# Designing a minibinder against a bacterial FMN-binding protein

A protein surface that mixes aromatic rings, charges and exposed loop backbone poses a problem of chemical matching: a binder must cover the nonpolar parts without stranding polar groups away from water. Such a site, on a bacterial pyridoxamine 5'-phosphate oxidase-related FMN-binding protein, was the target for a 76-residue minibinder. All structures and effects on binding described here came from structure prediction, not from laboratory experiments.

Target sequence: MLNEKLLEILSHEVDSAVTIVSEGENGPHLVNTWNSYIQVVEENKLLIPAAGFIKTEKNLLKNNKLRLSICNRNVDGYRGQGTGVIVEGTGEIIKSGEYFDFMKEKFDWARAILVVNIDVAKQTF

Starting binder: SSNYTRAEVQEIKRQLEEMAQRLLEAAARVRASGGSPERVRELERAADAIQQPLYEGSDDADFLLELIAIGERLLQ

Predicted structure:
């Protein structure tokens, strides 16, 4: 079951940046996307369109673990306005198939779709 | 497709940077005219998105050309 706060953050009308961290040979590699780009499917998967993510893709082929920081200043957290969720899971880059076609219609500029399988979603503030 | 020279790839990259600028300029014109905030957001996000392969050092000329074409379509 997906974390309710995560769904609230992703559906909020005010957008926010997302950080995605993969494991590189020389330390963590970070890229950004937007809350509004993320589509939730199958209760525990995120679909994220990528124009880039080239190094991220390479990293995931060696170590498919990743983390995301997903926040919004306009969503209530533990102590007032502003909250965030850390997602831990695994990632896979796809370039064809039903999910790719679905996302390509929404984000014509995508070269690939990052599929995140959520293991943990935890509100941190 | 498969046989672009280094010089041709660099020119395509410059064209993609120019397309991103054109998208941002269009967004600014829509904003200044009191146009749709959703349209402004679409144009600004497209400008940011199509530059991501450049920031990451992509040399995939066919894809970069596709992004230029998408930008042209968005400007219509």
């Amino acid at each position: 079951m997906l974390n309710e706060k995560l769904l609230e953050i992703l559906s909020h009308e005010v957008d926010s940046a997302v950080t995605i961290v993969s494991e590189g040979e020389n330390g963590p590699h970070l890229v950004n996307t937007w809350n509004s780009y993320i589509q939730v499917v199958e209760e525990n998967k995120l679909l994220i369109p990528a124009a880039g993510f080239i190094k991220t893709e390479k990293n995931l082929l060696k170590n498919n673990k990743l983390r995301l920081s997903i926040c919004n200043r306009n969503v209530d957290g533990y102590r007032g306005q502003g909250t965030g969720v850390i997602v831990e899971g695994t990632g896979e880059i796809i370039k064809s198939g039903e999910y790719f076609d679905f996302m390509k219609e929404k984000f014509d500029w995508a070269r690939a779709i990052l599929v995140v399988n959520i293991d943990v979603a935890k509100q941190t503030f | 497709s498969s046989n672009y020279t280094r010089a041709e790839v660099q020119e395509i990259k410059r064209q993609l940077e120019e397309m991103a600028q054109r998208l941002l300029e269009a967004a600014a014109r829509v904003r200044a005219s009191g146009g749709s905030p959703e349209r402004v957001r679409e144009l600004e996000r497209a400008a940011d998105a199509i530059q991501q392969p450049l920031y990451e050092g992509s040399d995939d000329a066919d894809f970069l050309l596709e992004l230029i074409a998408i930008g042209e379509r968005l400007l219509q």

On the starting binder's helix 2, R45 met target D15, S36 and Y37, A49 lay against target W109, and E56 hydrogen-bonded to the target backbone at F53 and I54. On helix 3, F63, I70 and R73 contacted target R111, W109 and D108, respectively. Each mutant was made from, and compared with, the best design so far, called the incumbent. Substitution positions always refer to the binder.

## Helix 2 and the target loops

Changing R to E at position 41 and Q to Y at position 52 weakened the modelled interaction. R41 had only grazed target S36, and Q52 had lightly touched target N32 and the A51–F53 loop. The mutant could not be placed reliably, so the effects of charge reversal and added bulk remained unresolved.

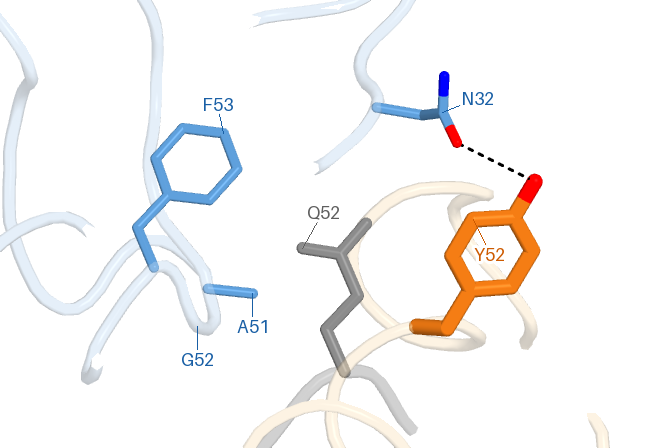
Q to Y at binder position 52 near target N32, A51, G52 and F53, with the old side chain gray, the new one orange and target residues blue. These views use one predicted model apiece and draw its polar contacts as dashes; the text follows the consensus of the predictions, so the two can differ.

With A to L at position 46 and E to D at position 56, the modelled interaction became far stronger. A46 had lacked a stable contact, whereas leucine reached target W109, whose broad indole ring suits a nonpolar partner. The shorter D56 kept the backbone hydrogen bonds to target F53 and I54 while resting against G52 and I54, and binder Q52 gained a hydrogen bond to the target's A51 backbone. Either substitution could have contributed, and both passed into the new incumbent.

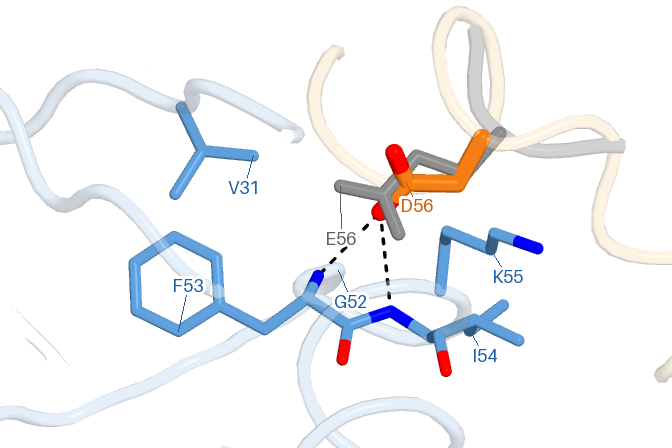
E to D at position 56, with target V31 and G52 through K55.

## The surface around target A51 and W109

P to L at position 53, combined with F to E at position 63, left the modelled interaction essentially unchanged. Leucine touched target A51 as proline had. Glutamate lost the phenylalanine's contact with A51 but stayed against target R111, whose positive charge may have accommodated it. The incumbent was kept.

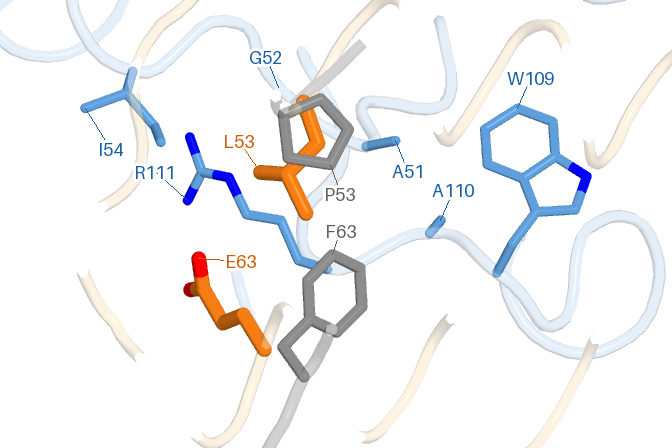
F to E at position 63 and P to L at position 53, with target A51, G52, I54 and W109 through R111.

The mutant carrying L to F at position 46 and F to Y at position 63 had a weaker modelled interaction. F46 still lay on target W109, while Y63 kept its packing and added hydrogen bonds to the target backbone at W109 and R111. These contacts did not explain the decline.

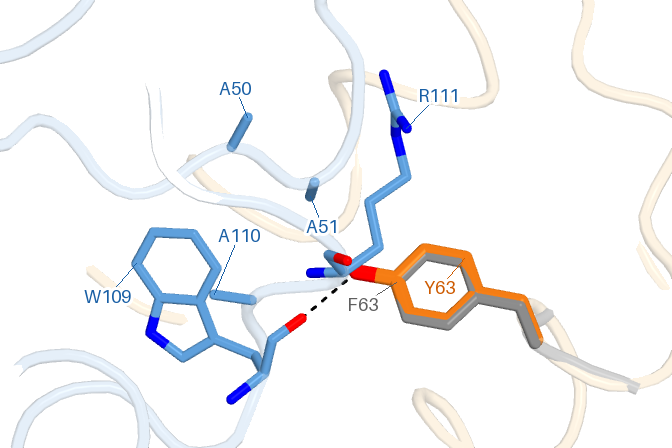
F to Y at position 63, with target A50, A51 and W109 through R111.

L to Y at position 46 with P to N at position 53 made little difference to the modelled interaction, and neither was retained. Tyrosine preserved the contact with target W109, and the N53 amide hydrogen-bonded to the target backbone at A51 and G52. Binder Q52 lost its own bond to A51, suggesting an exchange of partners with no net gain.

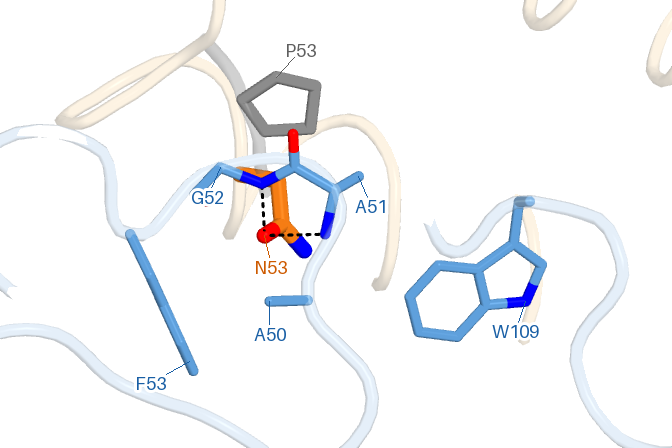
P to N at position 53, with the old binder overlaid on the new pose beside target A50 through F53 and W109.

After F to L at position 63 and L to F at position 67, the modelled interaction was much weaker. The original side chains had covered target A51 and R111 (from F63) and W109 (from L67). No trustworthy pose emerged, and this pair alone could not show which substitution was responsible.

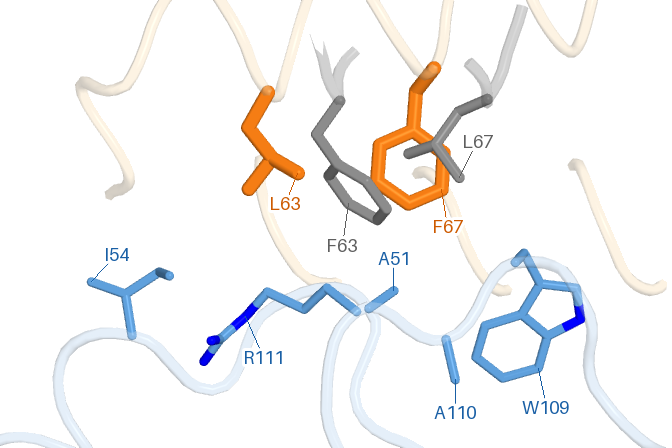
F to L at position 63 and L to F at position 67, near target A51, I54, W109 and R111.

Q to F at position 52 together with P to A at position 53 held the modelled interaction about level, so the incumbent stood. Phenylalanine could not reproduce the glutamine's hydrogen bonds to the target backbone at A51 and G52, and settled against target N32, T33 and W34 instead. Alanine maintained proline's contact with target A51.

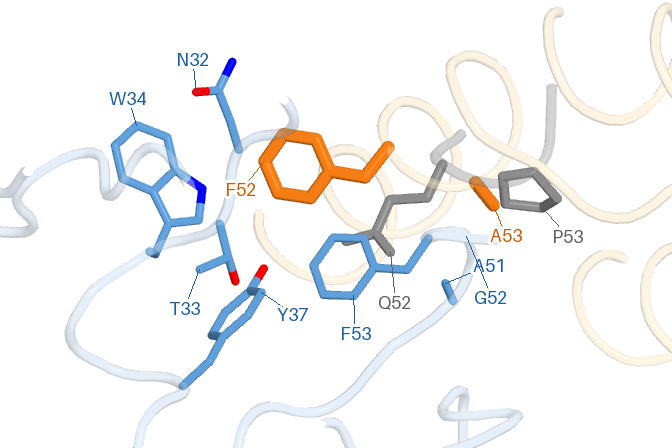
Q to F at position 52 and P to A at position 53, with target N32 through W34, Y37 and A51 through F53.

## The charged margin and the binder loop

R to Y at position 73 made the modelled interaction weaker. In the incumbent, arginine only brushed target D108, and tyrosine found no lasting partner. Even a loosely placed positive charge may have been useful near this acidic residue.

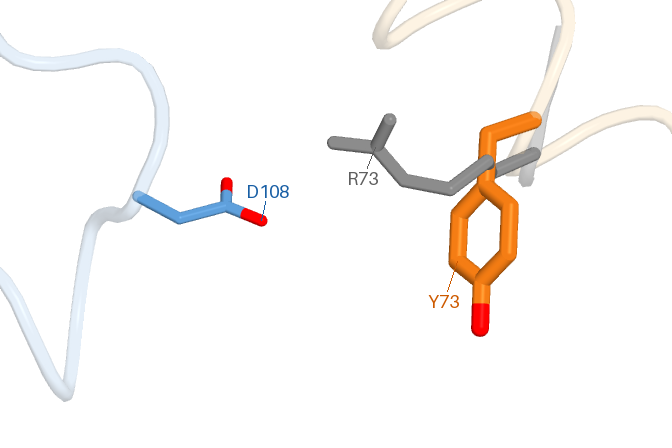
R to Y at position 73, near target D108.

The modelled interaction also weakened with S to Q at position 58 and E to Q at position 66. In the binder loop, Q58 reached target I54 more fully than serine had, but neutralizing E66 removed its salt bridge to target K104. The lost ion pair was a plausible cause, although it was not tested separately.

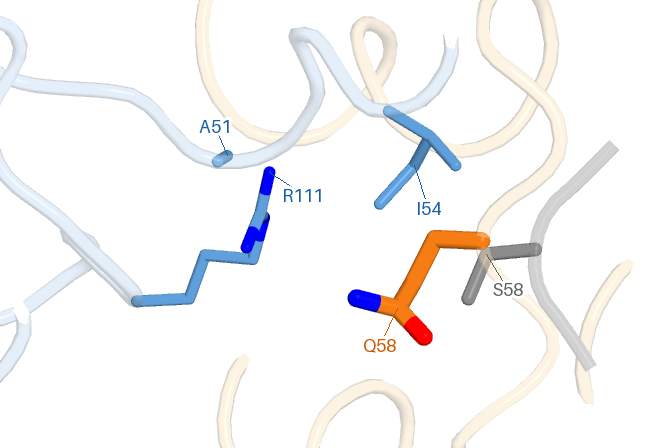
S to Q at position 58, with target A51, I54 and R111.

## Packing from helices 2 and 3

On its own, L to F at position 67 left the modelled interaction far weaker. Leucine had rested on target W109, while the mutant had no dependable pose. The larger, rigid ring probably did not fit there, which could also account for the earlier double mutant containing it.

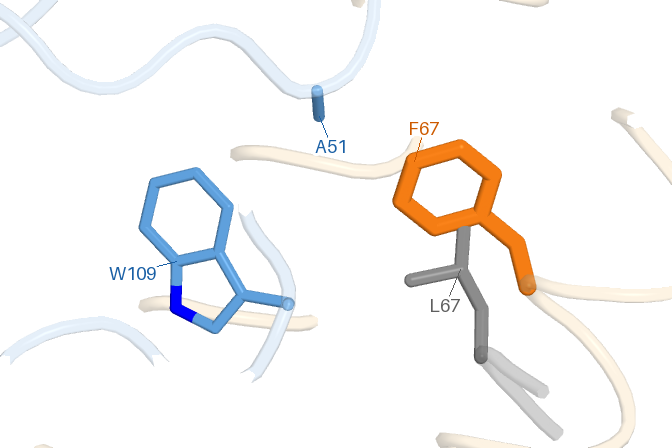
L to F at position 67, near target A51 and W109.

F to I at position 63 sharply weakened the modelled interaction. Isoleucine still touched target R111 but no longer A51, and binder L67 and D48 lost their respective contacts with target W109 and W34. Since glutamate had been tolerated here in a double mutant, isoleucine's branched shape may have mattered more than the missing ring.

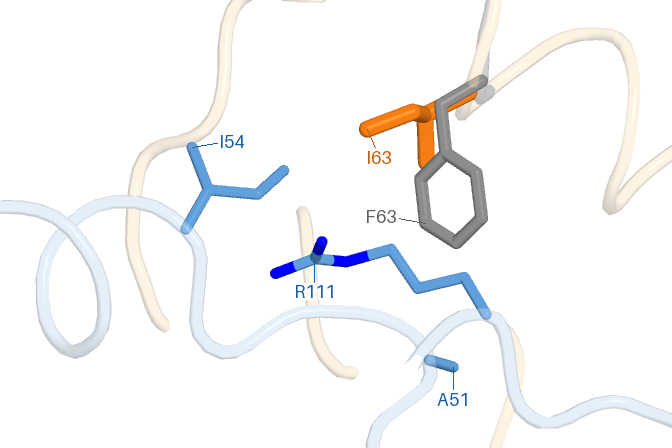
F to I at position 63, with the old binder overlaid on the new pose beside target A51, I54 and R111.

P to A at position 53, made alone, strengthened the modelled interaction and was carried forward. Both residues touched target A51, but the surroundings changed: binder D48 gained a hydrogen bond to target Y37 and Q52 packed against target G52 and F53, while R45 lost its salt bridge to target D15. Removing proline may have eased the helix geometry. Similar shifts had accompanied leucine here without net benefit, however, and the second substitution in each earlier pair may have masked a gain.

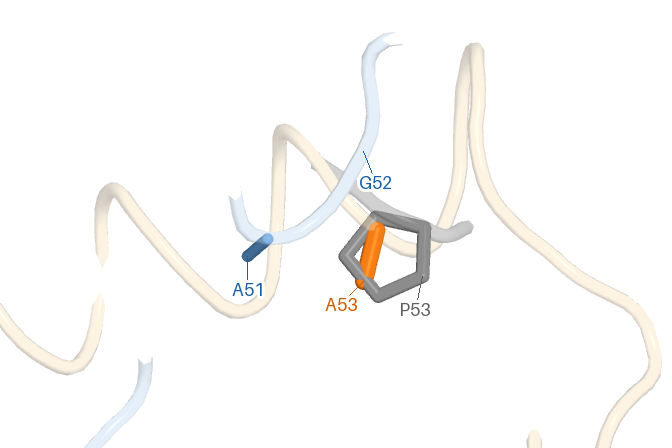
P to A at position 53, with target A51 and G52.

F to Y at position 63 then gave a stronger modelled interaction and joined the incumbent. The ring stayed on target A51 and R111, and the added hydroxyl allowed a hydrogen bond to the target's W109 backbone. By inference, phenylalanine at position 46 had been the liability in the earlier pairing, although that design also still contained P53.

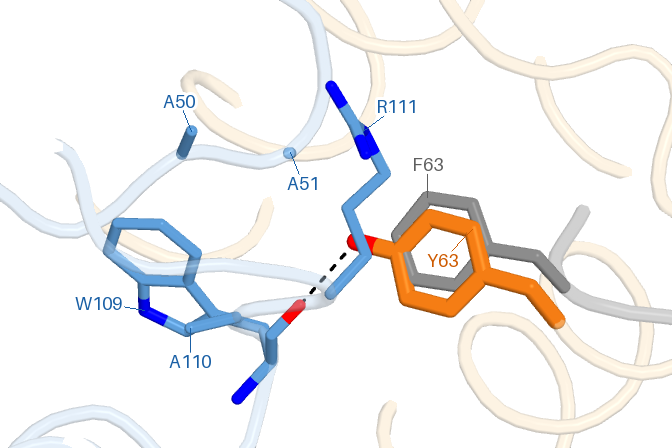
F to Y at position 63, with target A50, A51 and W109 through R111.

## The binder loop and its flanking helices

D to E at position 56 with S to N at position 58 produced no appreciable change in the modelled interaction and was set aside. The longer glutamate lay against target V31, G52 and F53, but lost the aspartate's hydrogen bonds to target H29 and the K55 backbone. N58 kept serine's contact with target I54 and added a hydrogen bond to the A51 backbone, possibly offsetting those losses.

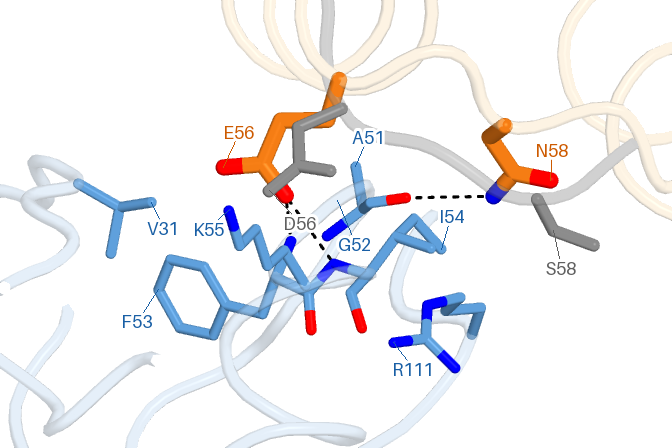
D to E at position 56 and S to N at position 58, with target V31, A51 through K55 and R111.

When D to E at position 56 was paired with Y to A at position 63, the modelled interaction became much weaker. The pose shifted: E56 retained bonds to target H29 and K55, but A63 touched only target I54, giving up all of the tyrosine's contacts. Binder A49 left target W109, and binder E42 came close to the like-charged target D108. The displacement may have compounded the loss of the ring.

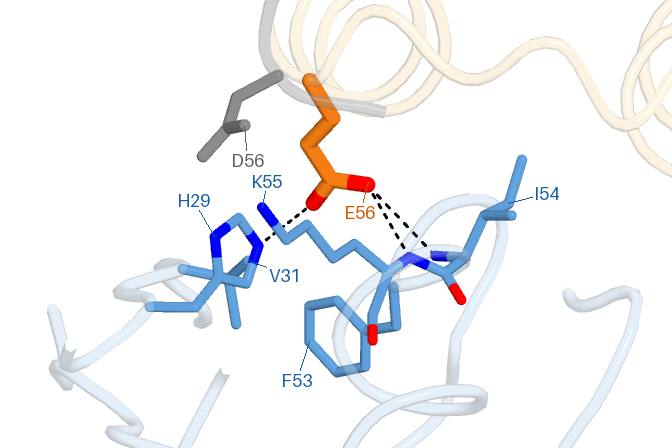
D to E at position 56, with the old binder overlaid on the new pose beside target H29, V31 and F53 through K55.

Y to G at position 63 weakened the modelled interaction, though less severely. Glycine replaced neither the packing on target A51 and R111 nor the hydrogen bond to W109, and binder D48 lost its bond to target Y37. Glycine's low helix propensity may have added to the cost.

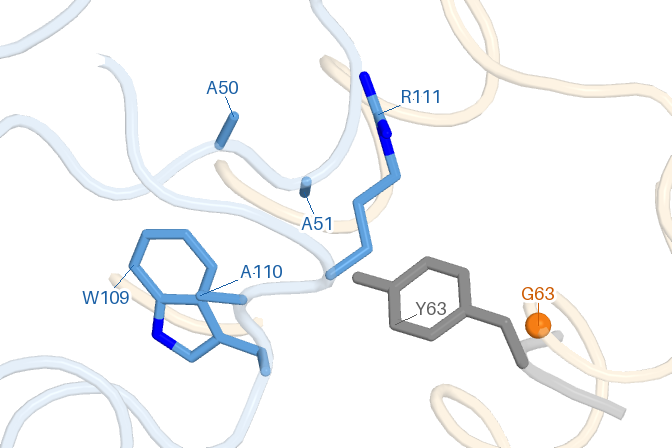
Y to G at position 63, with target A50, A51 and W109 through R111.

With E to R at position 42 and S to N at position 58, the modelled interaction grew stronger, and both were kept. E42 had had no consistent partner, whereas arginine formed a salt bridge with target D108. N58 again bonded to the target's A51 backbone while touching I54. The new ion pair offered a reasonable explanation, but neither substitution was tested alone.

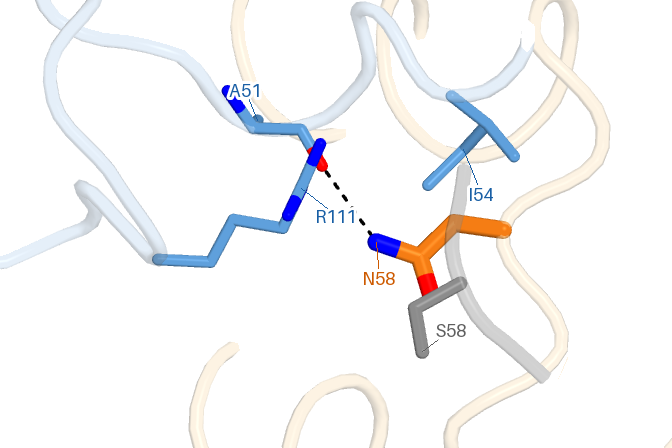
S to N at position 58, with target A51, I54 and R111.

## The assembled interface

That mutant was the best design overall, with a confidently predicted interface and a far stronger modelled interaction than the starting binder. It had accumulated R42, L46, A53, D56, N58 and Y63.

Final binder: SSNYTRAEVQEIKRQLEEMAQRLLEAAARVRASGGSPERVRRLERLADAIQQALYDGNDDADYLLELIAIGERLLQ

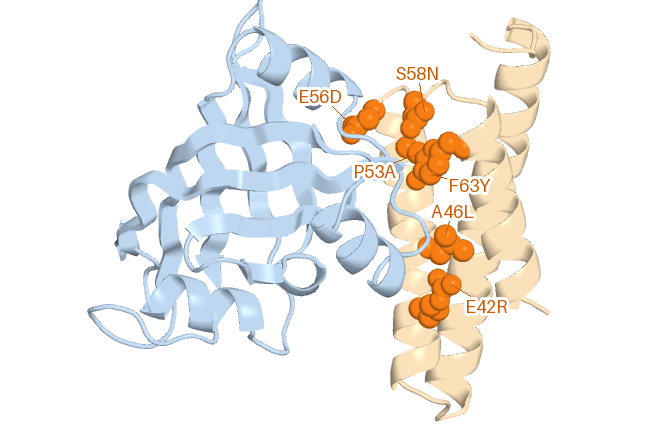
The whole final complex, with the target pale blue, the binder pale orange and side chains that differ from the start as orange spheres.

The predictions favored surrounding target W109 with aliphatic side chains, supplied by binder L46, A49, L67 and I70. Tyrosine was preferred at position 63, where it combined packing on target A51 and R111 with a backbone hydrogen bond. Along the target's A51–I54 loop, the best design used alanine at position 53 and hydrogen-bonding side chains at Q52, D56 and N58. Binder R45 and D48 engaged target S36 and Y37, and complementary charges lined the margin, with R42 and R73 near target D108 and E66 against target K104.

The models most clearly disfavored phenylalanine at position 67 and isoleucine at position 63, followed by glycine at 63 and tyrosine at 73. Evidence from paired substitutions also argued, less firmly, against alanine at 63, phenylalanine at 46 and removal of the negative charge at 66.